# Tuning a minibinder against a baseplate protein J-like domain

The starting design is a 65-residue helical minibinder that rests its second and third helices on a bacterial baseplate protein J-like domain-containing protein.

Target: MANELYLGDAVRNVALGLRVEKTLASLATADMFTVTGECLITLLYGIVTGVGDGGATTIAINEKADSVPICAATTVTSDAVGEVYWVQGDPDLILNGTGQVPVLKIAALLSAFQHSPFIMDGQTGLTIELTQTGDDATHAVKWVLFYIPLEDGANIVAA

Starting binder: SSMTVKEMIKRLEELLKEFEDDPEIQMIAMIFLQILQYLIEKGIEDNKYVYRRIERFIEILEESQ

The predicted pose of the binder on its target:
Amino acid sequence: MANELYLGDAVRNVALGLRVEKTLASLATADMFTVTGECLITLLYGIVTGVGDGGATTIAINEKADSVPICAATTVTSDAVGEVYWVQGDPDLILNGTGQVPVLKIAALLSAFQHSPFIMDGQTGLTIELTQTGDDATHAVKWVLFYIPLEDGANIVAA
Amino acid sequence: SSMTVKEMIKRLEELLKEFEDDPEIQMIAMIFLQILQYLIEKGIEDNKYVYRRIERFIEILEESQ
């Protein structure tokens, strides 16, 4: 198949929806995204953009108000630039590790996608929060979220 | 614009067979099937924002044949 850059982008946006991103210059506990109204989250991942300082680091992603886990705590200590953190949307661990593909190329597509989409009803505003337990001060990650709004006025923005 | 969820599932499964050698189409169709299965489990049968996306995907592929 011949994939023009424009065509590939259009096909990706059709399936995954609207894209929002936020870069955290340190994995310190921080607000990542604000959800308003009912949204279907189709993909959430992070890419390491700055090497950590070697401090022990565990991260989790939660719905801030009720501390409802989007993923459970995962050790990310010393992960290299370009490492991908794949968030499945269940309270499972973040998929990470050397050699993981940052995009949907997992060989077992059916089983990998059964846990990807999930609904968040942000009502008038609900925060997706990253929490860090550890002492790494320089570990930078670019977080990317894709979503489909399920009602008028629904959206997700960087916090 | 009036496809039912069952019709969308059937058409997406047919597209998976028709485009076996196209990994992007395979990936998109599988994502859409996963979304539809999730919406059925949640009792959401007629969400225009999801349906329009899937219908446009099917229309584009049928027009390109």

In binder helix 2, I28, I31 and F32 cover the target helix around V11 to L16, while Y38 reaches target L40 and I119. In binder helix 3, F57 lies on target V14 and Y49 meets the loop from target P149 to D152. Residues below are the binder's unless marked as the target's.

Nothing here was measured: all structures and effects on binding are a model's predictions.

## Design 1

Q: Is I44->M expected to enhance or reduce affinity?

A: It is expected to enhance it. In a binder loop, I44 only grazes target I119, whereas methionine packs against target L150, probably thanks to its longer, flexible side chain. The binder also shifts, bringing F19 onto target L7 and taking I35 off target L40, so the gain may not be purely local. M44 is carried forward.

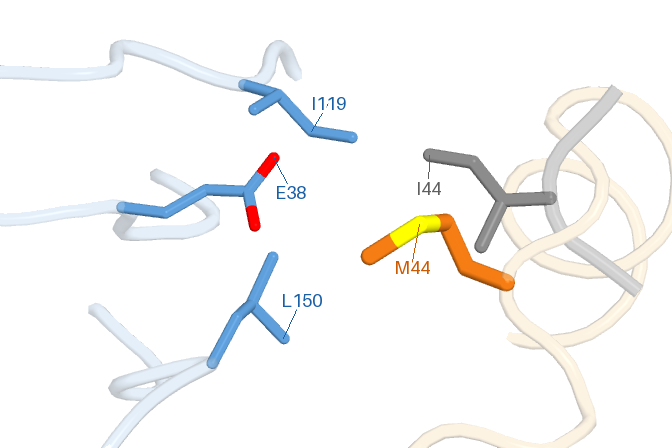
I44->M near target I119 and L150, with the old side chain gray, the new one orange and target residues blue. These views use one predicted model apiece and draw its polar contacts as dashes; the discussion ignores those that don't recur across predictions.

## Design 2

Q: How does Y49->R affect the predicted favourability of binding?

A: It falls sharply. Y49 lies along target P149 to D152 and hydrogen-bonds to both the backbone and side chain of D152. Arginine might seem suited to this acidic loop, but the model cannot place the variant reliably. This arrangement of the binder seems to depend on the tyrosine, which stays.

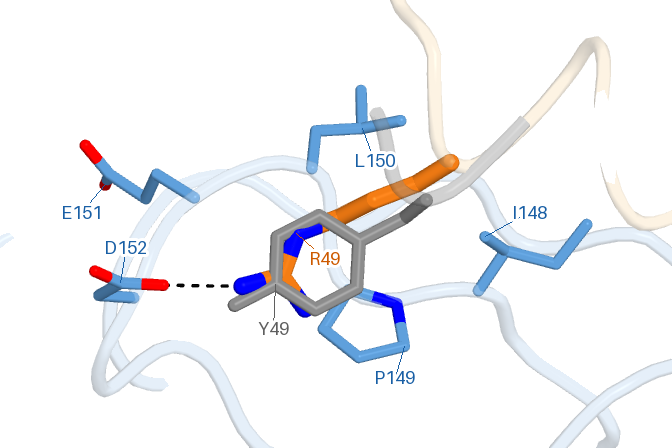
Y49->R beside target I148 to D152.

## Design 3

Q: Is S64->M expected to increase affinity?

A: No, a decrease is expected. Near the end of helix 3, either residue touches target L7, so the larger side chain finds no new partner. Meanwhile F19 leaves target L7 and I28 leaves target G8, which may explain the drop. S64 stays.

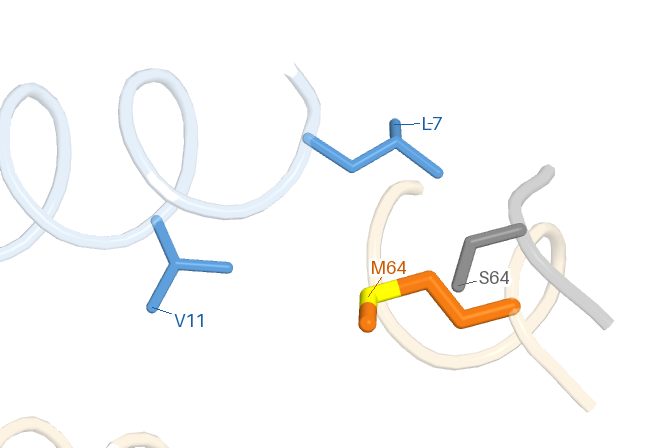
S64->M near target L7 and V11.

## Design 4

Q: Would the Y38->F variant be predicted to bind better or worse than the best design so far?

A: About the same. Phenylalanine gives up tyrosine's hydrogen bond to the backbone of target I119, but keeps the packing on target L40, P117 and I119 and adds P91. E24 also gains a salt bridge to target R12. The hydroxyl appears dispensable, but with no gain, Y38 stays.

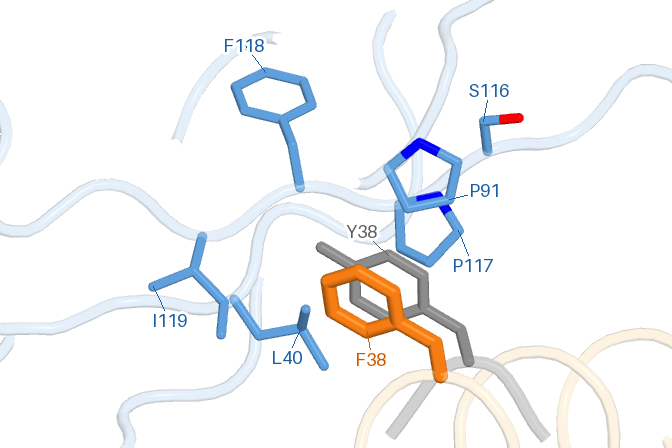
Y38->F among target L40, P91, P117 and I119.

## Design 5

Q: Do P23->G, Y38->L and Y49->R together damage the interface?

A: Yes, predicted binding suffers. P23, in helix 2, has no steady partner, but both tyrosines pack and hydrogen-bond against the target. No trustworthy complex emerges, so contacts cannot divide the blame or explain why the drop is smaller than with Y49->R alone. None is kept.

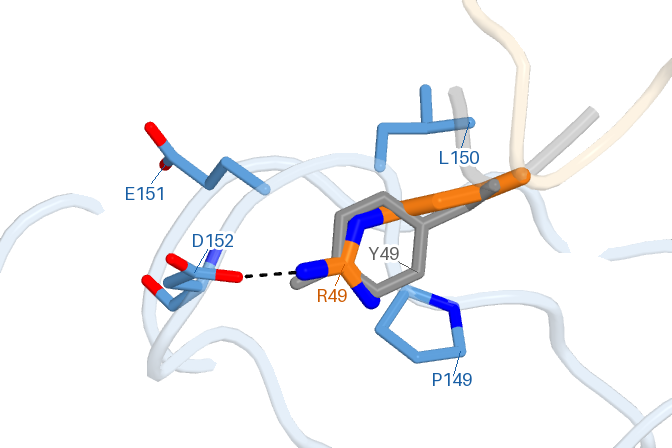
Y49->R, one of this design's replacements, beside target P149 to D152.

## Design 6

Q: True or false: L39->F is predicted to favor binding relative to the best design so far.

A: False; it is predicted to disfavor binding strongly. L39, in helix 2, packs against target L40. With phenylalanine the binder's placement becomes uncertain, perhaps because a rigid ring is too bulky for this spot. L39 stays.

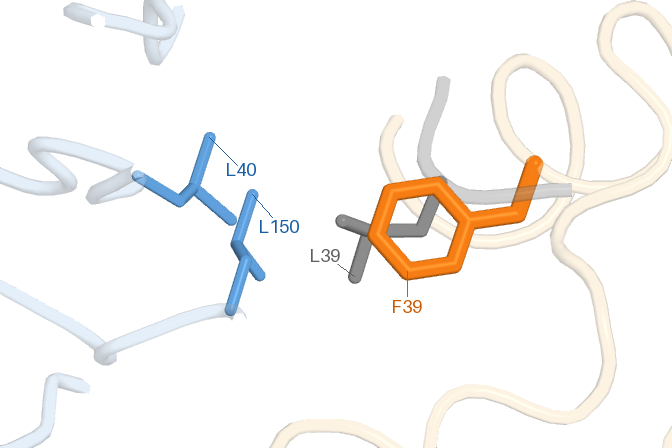
L39->F near target L40 and L150.

## Design 7

Q: Are M44->K, N47->M and F57->I together expected to enhance or reduce affinity?

A: They are expected to reduce it greatly. M44 and N47 both touch target L150, with N47 hydrogen-bonding to its backbone, and F57 covers target V11, V14 and A15. The replacements add a charge, remove a polar side chain and take away a ring. Any could matter, and there is no dependable structure to consult. All are dropped.

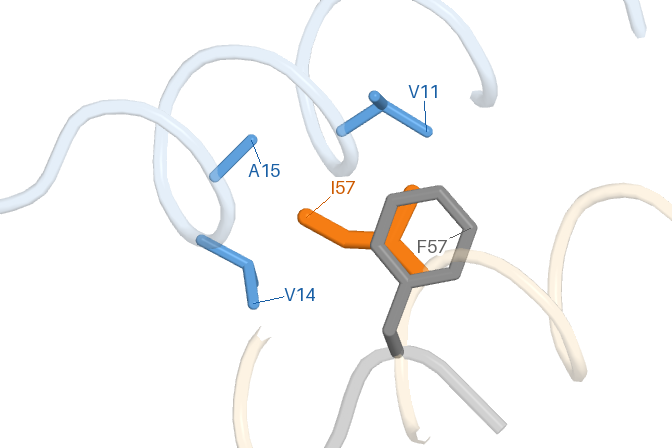
F57->I, one of this design's replacements, near target V11, V14 and A15.

## Design 8

Q: What does Y38->L alone do to the predicted favourability of binding?

A: It goes down. Leucine touches target F118 and I119, but loses the hydrogen bond and the packing on target L40 and P117. Since phenylalanine is tolerated, the ring's broad surface probably matters more than the hydroxyl in this arrangement. Y38 stays.

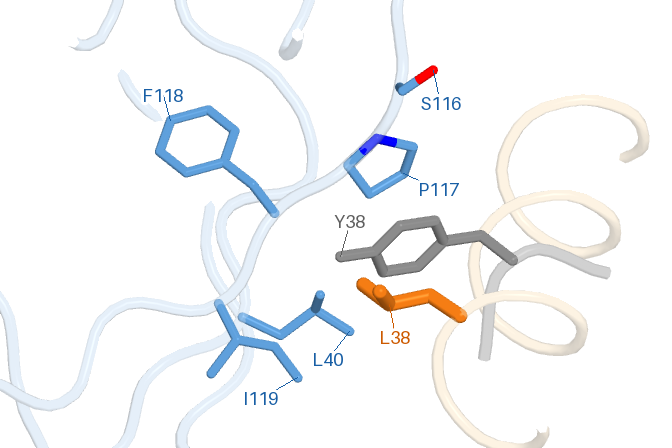
Y38->L near target L40 and P117 to I119.

## Design 9

Q: Is E41->K expected to increase affinity?

A: Yes, an increase is expected. E41, in helix 2, makes no lasting contact, whereas lysine forms a salt bridge with target D92. Offering a positive charge to this acidic residue is the likely benefit, and Y38 also gains packing on target F118. K41 joins M44 in the best design so far.

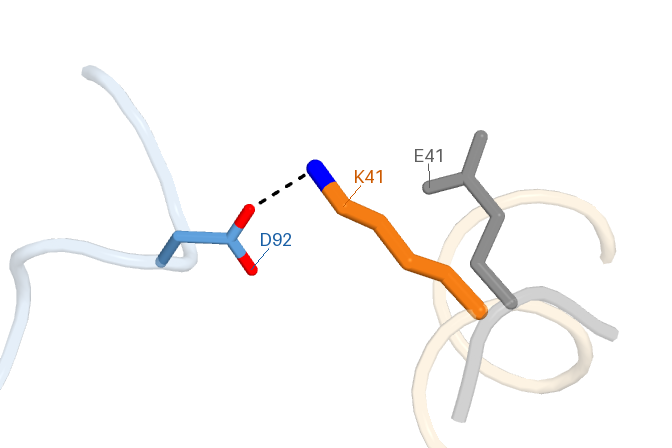
E41->K beside target D92.

## Design 10

Q: With I28->M, Y49->R and I60->M, is predicted binding better or worse than in the best design so far?

A: Far worse. I28 packs on target G8, V11 and R12, I60 on target A10 and V11, and Y49 holds the loop at target D152. Both ends of the interface change, and the model finds no convincing placement. Y49->R could be enough, given design 2, but its share is not isolated. None is kept.

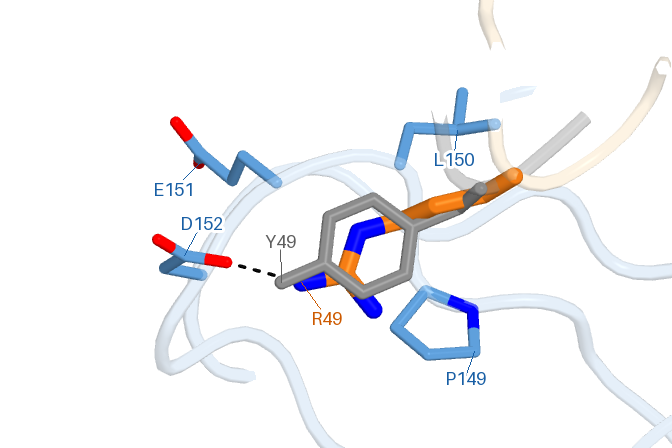
Y49->R, one of this design's replacements, near target P149 to D152.

## Design 11

Q: With K41 in place, does Y49->R alone damage the interface?

A: Yes, predicted binding suffers badly. Y49 still packs on target L150 to D152 and hydrogen-bonds to D152, and with arginine the complex is again uncertain. The salt bridge at K41 apparently cannot compensate, so Y49 stays.

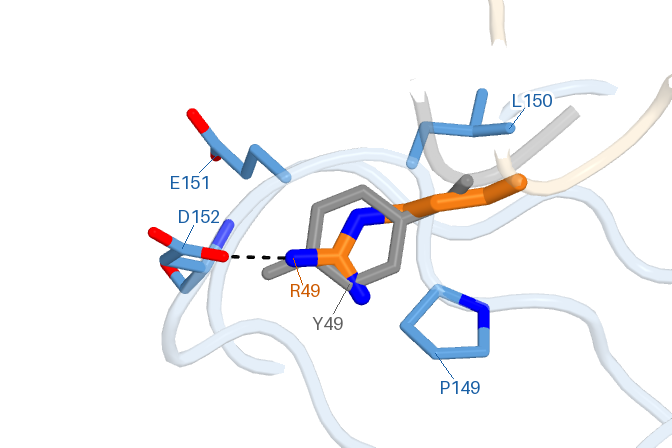
Y49->R by the loop from target P149 to D152.

## Design 12

Q: True or false: with K41 in place, Y38->L is predicted to favor binding.

A: False; it is predicted to disfavor binding strongly. Y38 now spans target L40, P91 and P117 to I119. Leucine retains only P91 and I119 and cannot make the hydrogen bond, while F19 and I25 come off target L7. The ring has more to lose than in design 8, which may explain the steeper fall. Y38 stays.

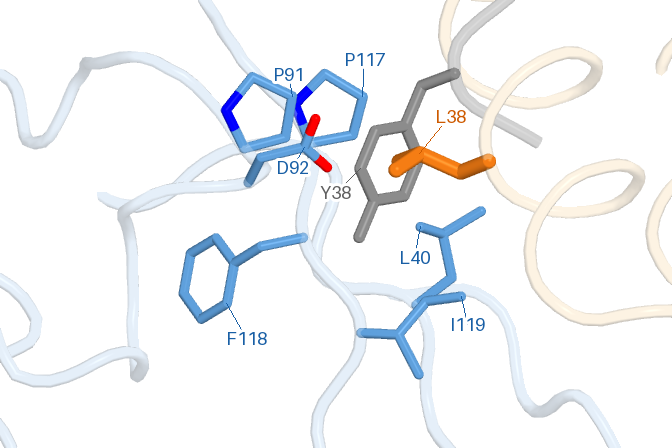
Y38->L among target L40, P91 and P117 to I119.

## Design 13

Q: Is I28->M expected to enhance or reduce affinity?

A: It is expected to reduce it. Methionine keeps target V11 and R12 but loses G8, and I60 slips off target V11. Branched isoleucine probably fits this helix surface more snugly. A new salt bridge from E24 to target R12 does not make up the difference, and I28 stays.

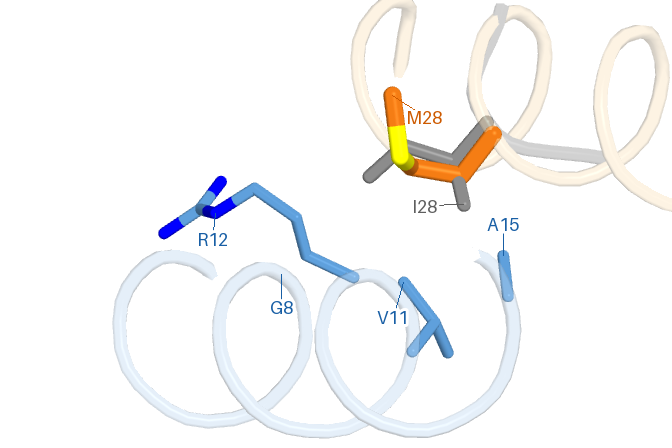
I28->M near target G8, V11 and R12.

## Design 14

Q: How does F57->L affect the predicted favourability of binding?

A: It goes down. The ring covers target V11, V14 and A15, but leucine reaches only V11, and R53 also loses its packing on target V14. This nonpolar patch seems to need a broad side chain, consistent with design 7. F57 stays.

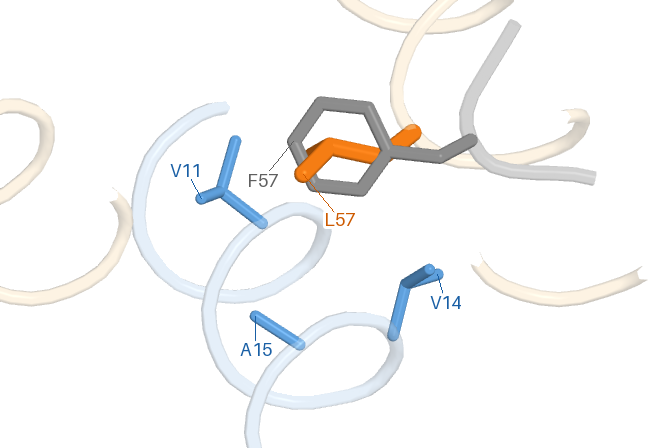
F57->L against target V11, V14 and A15.

## Design 15

Q: Are F32->N, Y38->L and S64->M together expected to increase affinity?

A: Yes, an increase is expected. In helix 2, F32 packs on target A15, whereas asparagine hydrogen-bonds to that residue's backbone. L38 retains only target I119, and M64 just brushes target L7. The binder shifts, bringing I28 onto target L16 and Q26 onto target L110. E24 trades an unfavourable approach to target D9 for a salt bridge with target R12.

Y38->L and S64->M each lower predicted binding alone, so the new arrangement may be what accommodates them. F32->N is never tried alone and cannot take sole credit. All three are carried forward.

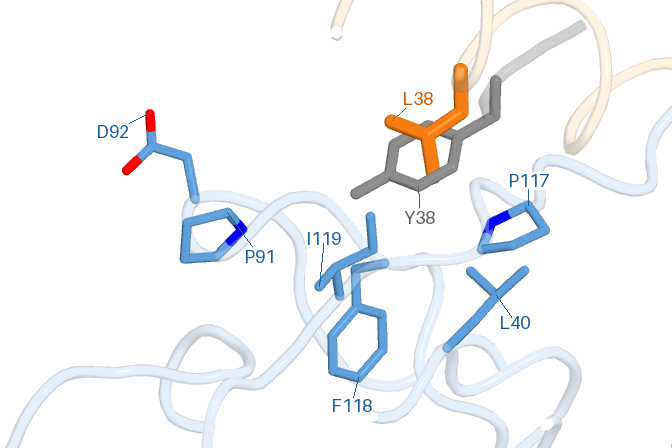
Y38->L, one of this design's replacements, near target L40, P91 and P117 to I119.

## Design 16

Q: Would Y49->R now be predicted to bind better or worse than the best design so far?

A: Better. Arginine keeps the packing on target L150 and E151 and exchanges tyrosine's hydrogen bonds to target D152 for a salt bridge, although Q26 leaves target L110. The same replacement is very costly in designs 2 and 11. The shift in design 15 plausibly positions arginine to use this acidic loop. R49 is kept.

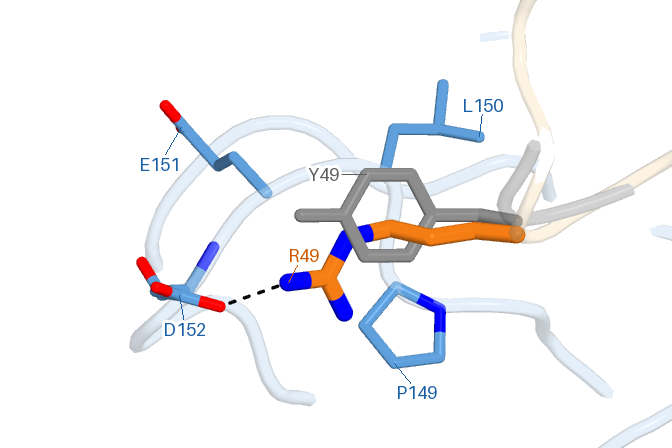
Y49->R next to target L150, E151 and D152.

## Design 17

Q: Does P23->G damage the interface?

A: Yes, predicted binding suffers badly. P23 only skims target L110, so lost contact hardly explains why the model can no longer place the binder. Rigid proline may steady the start of helix 2 where flexible glycine cannot. P23 stays.

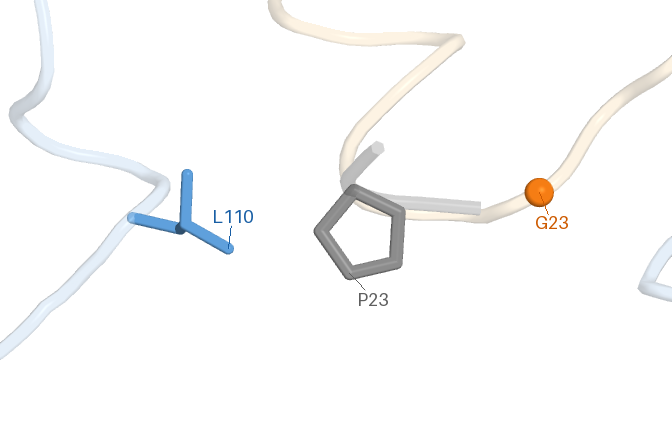
P23->G near target L110, with the variant laid onto the earlier design's pose.

## The final design

Design 16 is the best overall, with a confidently modelled interface and far better predicted binding than the start. It carries F32->N, Y38->L, E41->K, I44->M, Y49->R and S64->M.

Final binder: SSMTVKEMIKRLEELLKEFEDDPEIQMIAMINLQILQLLIKKGMEDNKRVYRRIERFIEILEEMQ

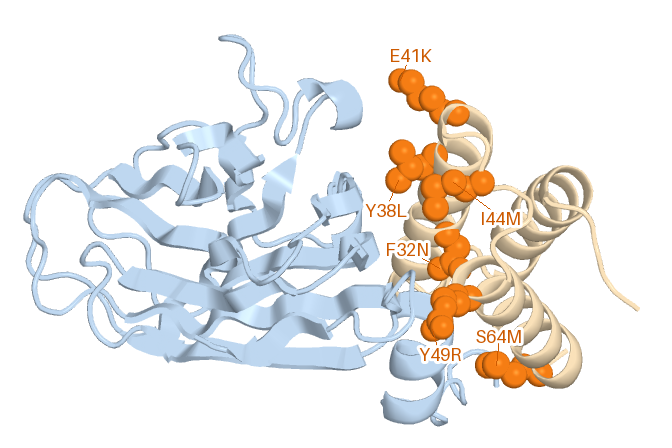
The final complex, with the target pale blue, the binder pale orange and side chains that differ from the start as orange spheres.

## What this target wants

The predictions favor a nonpolar core: branched I28 on target L16, I31 and I35 around target L40 to L43, aromatic F57 on target V11 and A15, and flexible M44 on target I119 and L150. Around it they favor complementary charges, with K41 facing target D92, R49 facing target D152 and E24 facing target R12. Polar N32 and R53 bond to the backbone of the target helix.

They disfavor glycine at binder position 23, methionine at 28, phenylalanine at 39 and smaller side chains at 57. Other preferences depend on how the binder sits. The earlier arrangement favors a ring at 38, tyrosine at 49 and serine at 64. L38 and M64 succeed only together with N32, and R49 only once all three are in place.